Review of a minibinder against Streptomyces pyridoxamine 5'-phosphate oxidase

The binder covers a face of beta sheet on Streptomyces pyridoxamine 5'-phosphate oxidase, along with a neighbouring loop and the target's N-terminal segment. This surface mixes exposed hydrophobic side chains with polar and charged ones. The 66-residue minibinder lays two helices against it and pairs its own C-terminal strand with target strands. All structures and binding outcomes here are computed predictions, not measurements.

Target sequence: MTAGRLAEMSGAEALWLLEGSARGRLVLLRRGEPVVRPAAHLDARHLVVRAPVQAASVPPAVTYQVDDLPGSAVPGWSITVMGPATEIAEPHEAAHCRRTLDGWVHGPHDTLLRITP

Starting binder sequence: MDISEIISTFKEVLKIVLKDRFSSYNSINEEEVEELVDQAVELFEKITKANLNDGSIFDLLAKRIV

This is the structural model for those sequences.
Amino acid sequence: MTAGRLAEMSGAEALWLLEGSARGRLVLLRRGEPVVRPAAHLDARHLVVRAPVQAASVPPAVTYQVDDLPGSAVPGWSITVMGPATEIAEPHEAAHCRRTLDGWVHGPHDTLLRITP
Amino acid sequence: MDISEIISTFKEVLKIVLKDRFSSYNSINEEEVEELVDQAVELFEKITKANLNDGSIFDLLAKRIV
């Protein structure tokens, strides 16, 4: 008899939840066709996303979706982040991001994106 | 590429992604997923139509599922 409900959350709470999580999915359109890739993230305020995509195929704006859906009696949440994306290519910064995001298994491409205003 | 085609394709993709994520979370129904998709599409339209130099193009759609 329990019905689910979507409730608003503040931007500050959303940033806290993103900071406390590590994985999501990158969603983008490449030449009008959808691409969905598993991804990892850090630093919710200057969101850094690591995903198995080719850097040249990333459009100027992307979508990153994260959730925690435990079921049962524990409340869940869903966050969808959208904005401009730029590649993190500077070698020292890229190496730091990859060390921080270690333990993630990738395909043949490994691109770091910053999604910021 | 046509903006309306881009928006239509994005809506389809996001609907598939969100339905897959929520498929095992039986306290949320299909109408609630559609509402989330509609709100995400509105945000996508805002960002796509905005000049990328506009300070409002980075944004979040965040929902608590109670």

Each variant is made from the best design so far, called the parent, and compared with it. Mutated positions are always the binder's.

The first variant changes R to M at position 21 and L to A at position 61, and its predicted affinity is far lower than the parent's. Binder R21, in the first helix, forms a salt bridge with target D67, while binder L61, in the strand, makes a backbone hydrogen bond with target T80. The variant cannot be placed reliably. Losing the charge is a plausible cause, but the mutations are not separated.

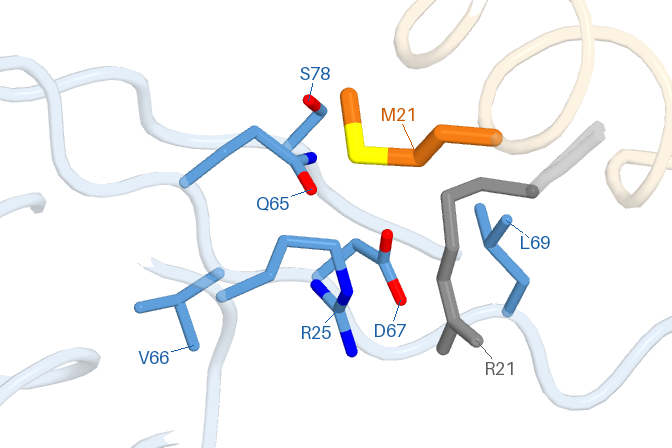
R to M at position 21, overlaid on the parent's pose, with the old side chain gray, the new one orange and target residues including R25 and D67 blue. These views use one predicted model apiece and draw its polar contacts as dashes; the text counts only contacts that most of the models share.

With Y to W at position 25, the binder should come out about level with the parent, which is retained. This loop tyrosine rests against target L69 and G71 and hydrogen-bonds to the backbone of target G76. Tryptophan keeps the packing and drops the bond, suggesting that the bond is dispensable, although contacts along the first helix also shift.

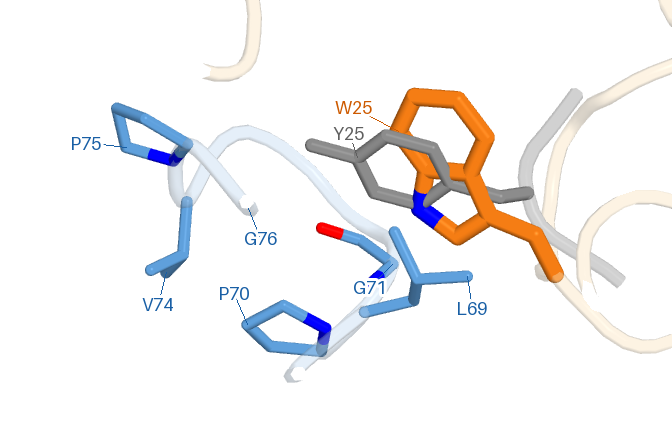
Y to W at position 25, with target L69, G71 and G76.

A variant with F to H at position 22 and L to F at position 61 is predicted to bind far less strongly than the parent. Binder F22, in the first helix, lies against target L69 and S78. Histidine makes that spot more polar while phenylalanine enlarges the strand residue, and with no dependable complex, either could be responsible.

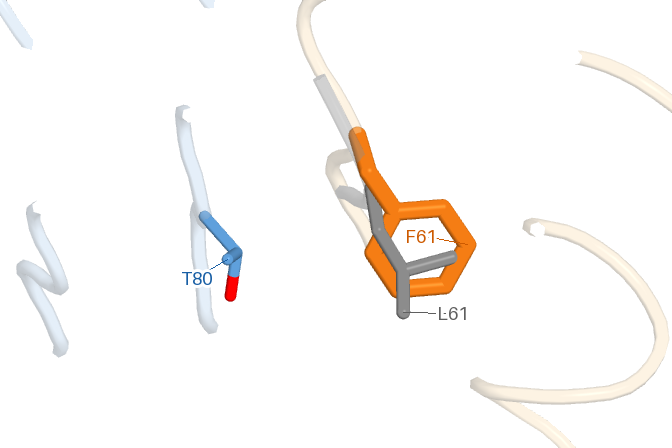
L to F at position 61, with target T80.

Changing R to K at position 21 greatly hinders predicted binding. Lysine keeps the positive charge, yet no convincing pose emerges. Arginine's longer reach and flat guanidinium group may be needed to engage target D67 while lying against the like-charged target R25.

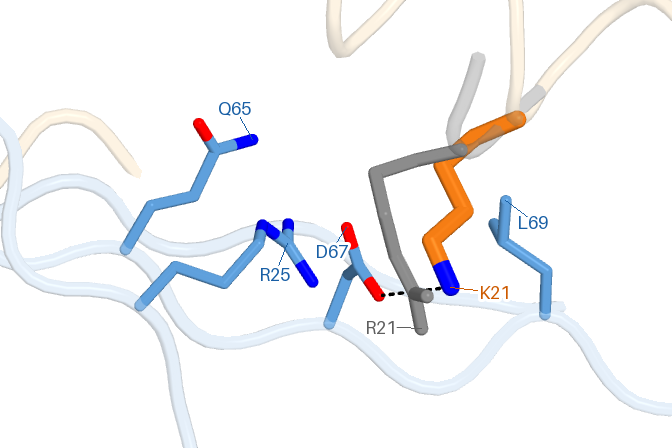
R to K at position 21, with target R25, Q65, D67 and L69.

For I to A at position 6 with F to I at position 22, computed affinity is lower than the parent's. Binder I6, early in the first helix, contacts target L29, and alanine would shorten that reach just as isoleucine removes the ring beside target L69. Reduced hydrophobic contact is a reasonable guess, though the variant's placement is uncertain.

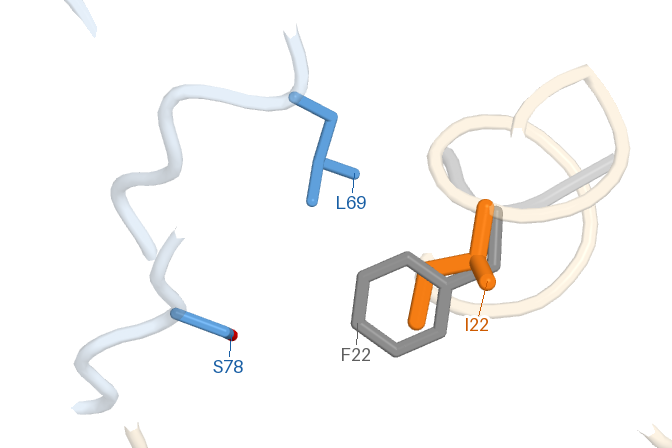
F to I at position 22, with target L69 and S78.

Combining F to A at position 22 with R to Q at position 64 should leave the binder far behind the parent. Binder R64, in the strand, pairs with the backbone of target A7 and forms a salt bridge with target E13. Glutamine lacks that charge, and alanine offers target L69 little surface. No reliable structure shows which loss matters more.

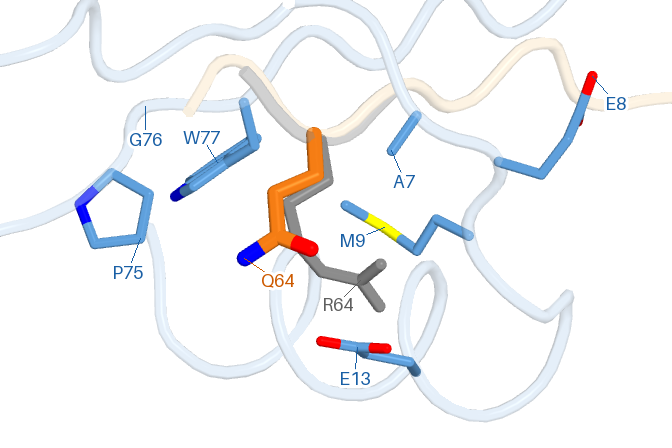
R to Q at position 64, with target A7, E13 and their neighbours.

The variant with R to D at position 21 is expected to bind far more weakly than the parent. It settles into no clear pose. A short acidic side chain cannot replace the salt bridge to target D67 and may repel that residue, and nearby target R25 apparently offers no adequate substitute.

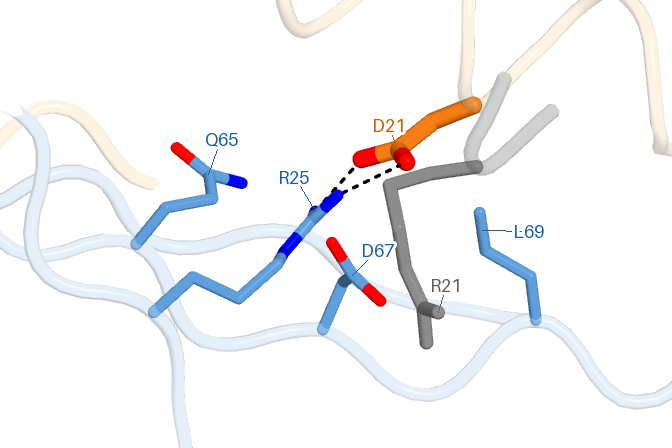
R to D at position 21, with target R25, Q65, D67 and L69.

In the second helix, F to W at position 44 hinders modelled binding. Binder F44 gathers around target M82 together with binder F10, L43 and I47. The larger indole may crowd this hydrophobic cluster, though there is no trustworthy pose to confirm it.

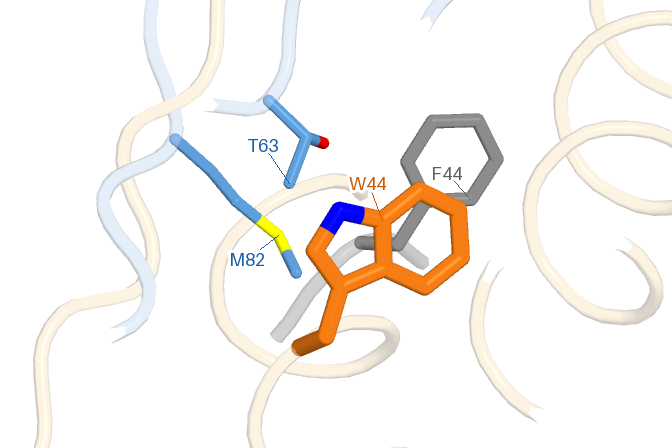
F to W at position 44, overlaid on the parent's pose, with target T63 and M82.

With F to L at position 22 alone, predicted affinity falls below the parent's. Leucine is still hydrophobic, but the complex becomes uncertain. The patch formed by target L69 and S78 seems to suit the size or flat shape of phenylalanine.

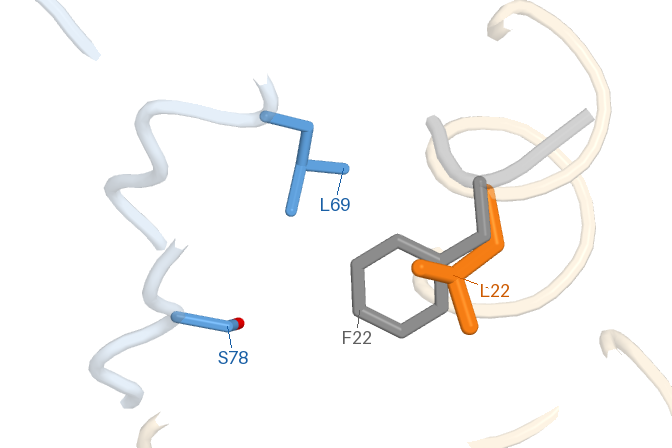
F to L at position 22, with target L69 and S78.

If V to H at position 17 accompanies F to L at position 22, the variant should trail the parent by a wide margin. Binder V17, in the first helix, sits against target R25 and V36. The drop exceeds that for leucine alone, so the bulkier, more polar histidine probably adds its own penalty, although its position cannot be established.

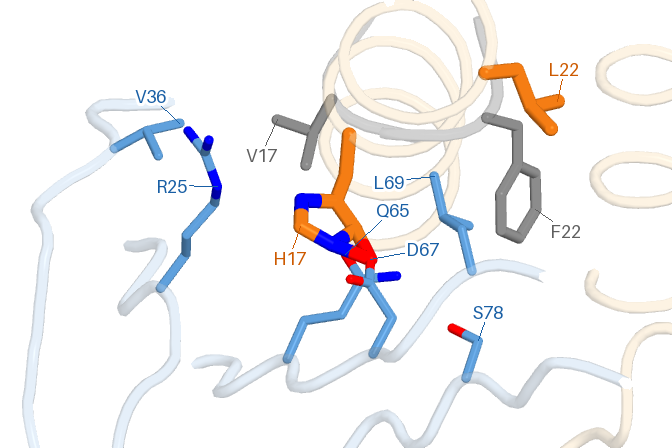
V to H at position 17 and F to L at position 22, with target R25, V36, L69 and S78.

Carrying only L to F at position 61, the binder is predicted to bind less strongly than the parent. The backbone hydrogen bond to target T80 disappears, and the ring merely grazes target L6 and S78. Binder I6 also shifts from target L29 to M82. The extra bulk may disturb strand pairing while adding little packing.

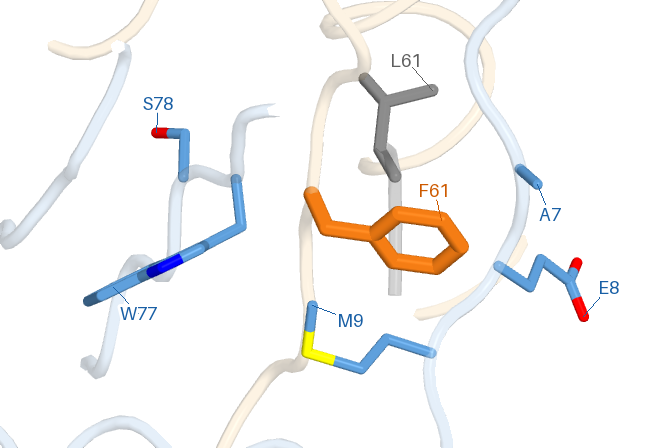
L to F at position 61, with the parent overlaid on the variant's pose near target M9, W77 and S78.

Together, V to H at position 17 and R to K at position 64 sharply hinder predicted binding. Lysine could in principle keep the salt bridge to target E13, but no credible pose is available to check. Histidine beside target R25 and V36 is again suspect, though neither mutation is isolated.

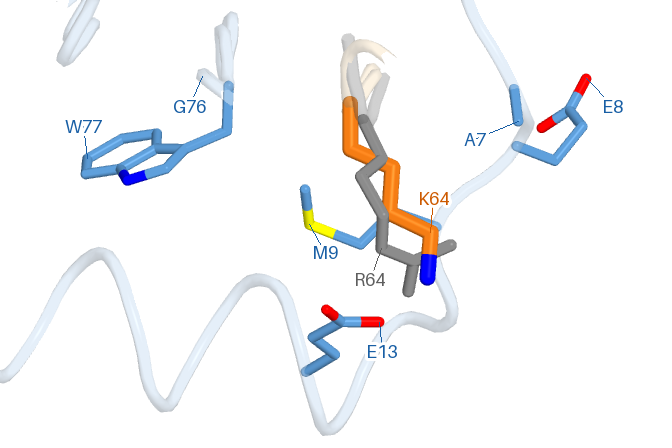
R to K at position 64, with target A7, E13 and their neighbours.

For I to Y at position 28 with D to V at position 59, predicted affinity is far higher, and this variant becomes the parent. Binder D59 makes a backbone hydrogen bond with target M82, and valine keeps it while also packing against that methionine. Loop position 28 stays peripheral, brushing target G4 and P70 instead of G4 and L6. Binder F10 gains target A61 and G83, binder V13 moves from target P34 to L29, and binder M1 and I6 lose their contacts with target G32 and L29. A strand-favoring hydrophobic residue in place of a charge is an attractive explanation, but the gain belongs to the pair.

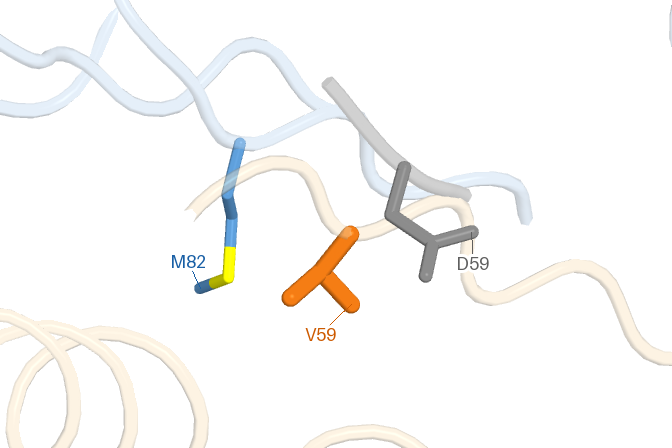
D to V at position 59, with target M82.

Given V to T at position 17, the binder should fall behind this new parent. Binder V17 now lies against target V27 and Q65. Threonine keeps the former contact and hydrogen-bonds to the latter. The bond may not repay the cost of taking a hydroxyl out of water, which fits the poor predictions for variants with histidine here.

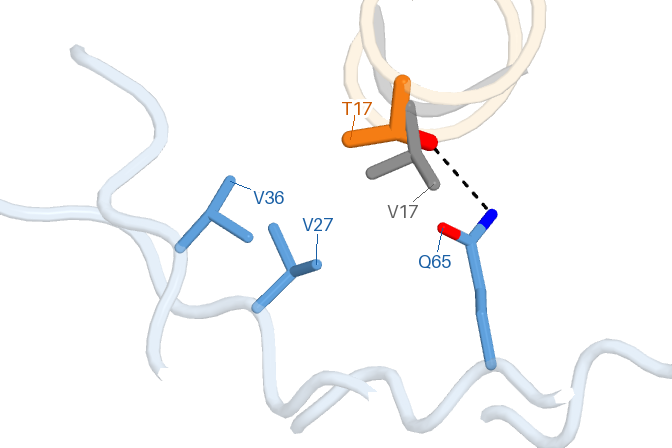
V to T at position 17, with target V27, V36 and Q65.

A variant with R to Y at position 21 and L to E at position 36 is computed to bind far less strongly than the parent. Tyrosine cannot form the salt bridge to target D67, and glutamate puts a charge where binder L36, in the second helix, meets target A3 and L6. Either could explain the lack of a well-defined complex.

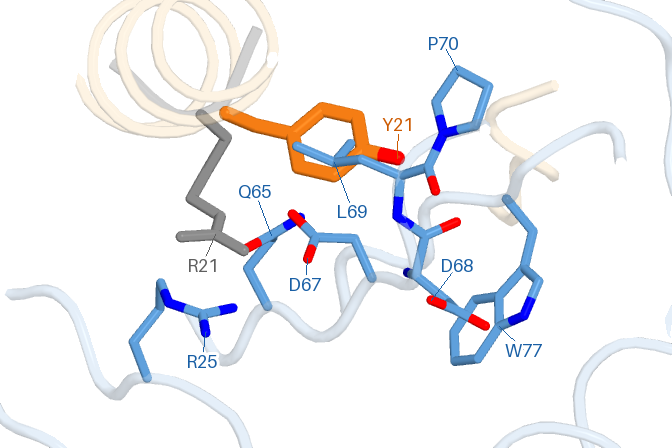
R to Y at position 21, overlaid on the parent's pose, with target R25, D67 and their neighbours.

Repeated on the current parent, R to K at position 21 again severely hinders predicted binding. The parent's arginine still bridges to target D67 beside target R25, and the lysine variant has no reliable placement. The improved background apparently does not relax the preference for arginine.

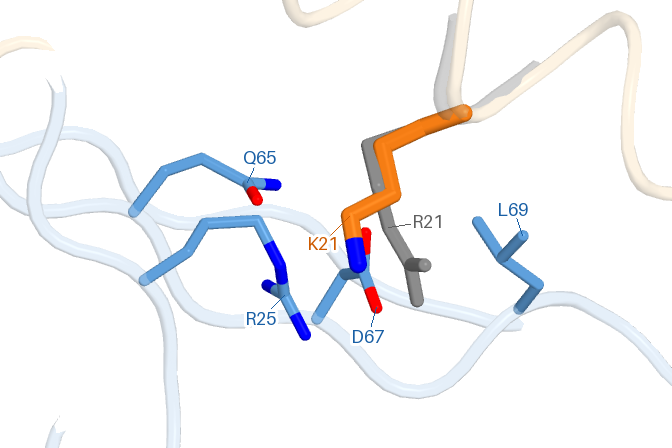
R to K at position 21, overlaid on the parent's pose, with target R25, Q65, D67 and L69.

With K to I at position 63, predicted affinity is higher than the parent's, and the mutation is kept. Binder K63 contacts target L6 and A7 and forms a salt bridge with target E8. Isoleucine gives up that bridge, packs against target L6 and S78, and preserves the backbone bond to S78. Nearby, binder A62 gains a backbone bond with target M9, and binder I65 trades packing on target G76 for L6. A beta-branched side chain may seat the strand well enough to outweigh the lost charge pair.

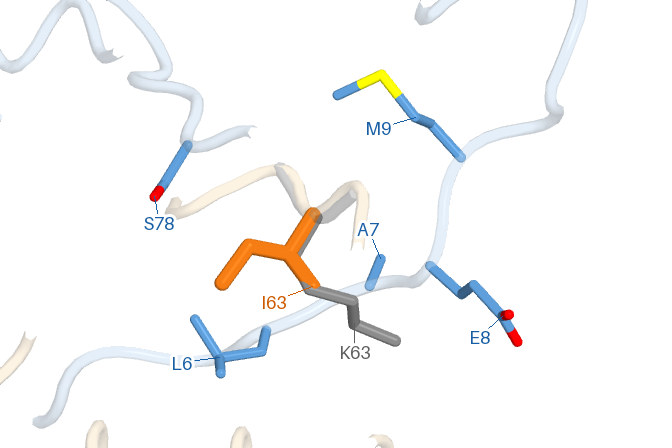
K to I at position 63, with target L6, E8, M9 and S78.

The best design carries I to Y at position 28, D to V at position 59 and K to I at position 63. It is predicted to bind far better than the starting design, and its interface is modelled with confidence.

Final binder sequence: MDISEIISTFKEVLKIVLKDRFSSYNSYNEEEVEELVDQAVELFEKITKANLNDGSIFVLLAIRIV

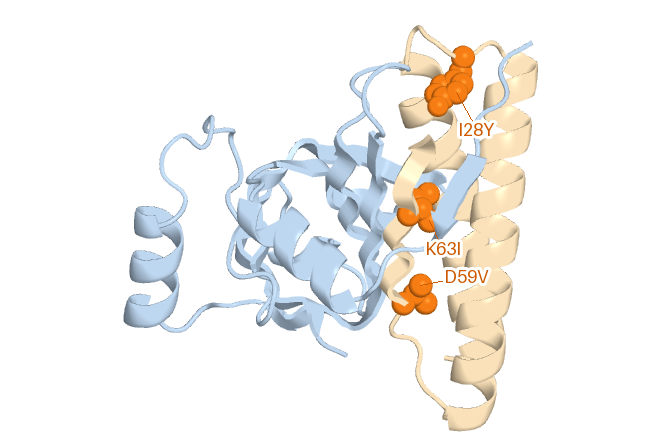
The final complex, with the target pale blue, the binder pale orange and side chains that differ from the start as orange spheres.

The predictions favor a binder strand, at positions 59 to 66, whose backbone pairs with target M82, T80, S78 and G76 on one side and target M9, A7 and R5 on the other. Hydrophobic, beta-branched residues appear to suit it, with direct evidence for binder I63 and evidence for binder V59 only alongside Y28. Leucine is preferred to phenylalanine at binder position 61. Binder R64 is worth keeping opposite target E13, though it is never changed alone.

On the binder's helices, the predictions favor arginine at position 21 facing target D67, phenylalanine at 22 against target L69, a small nonpolar residue at 17 beside target V27, and phenylalanine at 44 against target M82. Binder loop position 25 accepts tyrosine or tryptophan. The changes to avoid are replacing binder R21, even with lysine, removing the ring at 22, adding polarity at 17 and adding bulk at 44 or 61.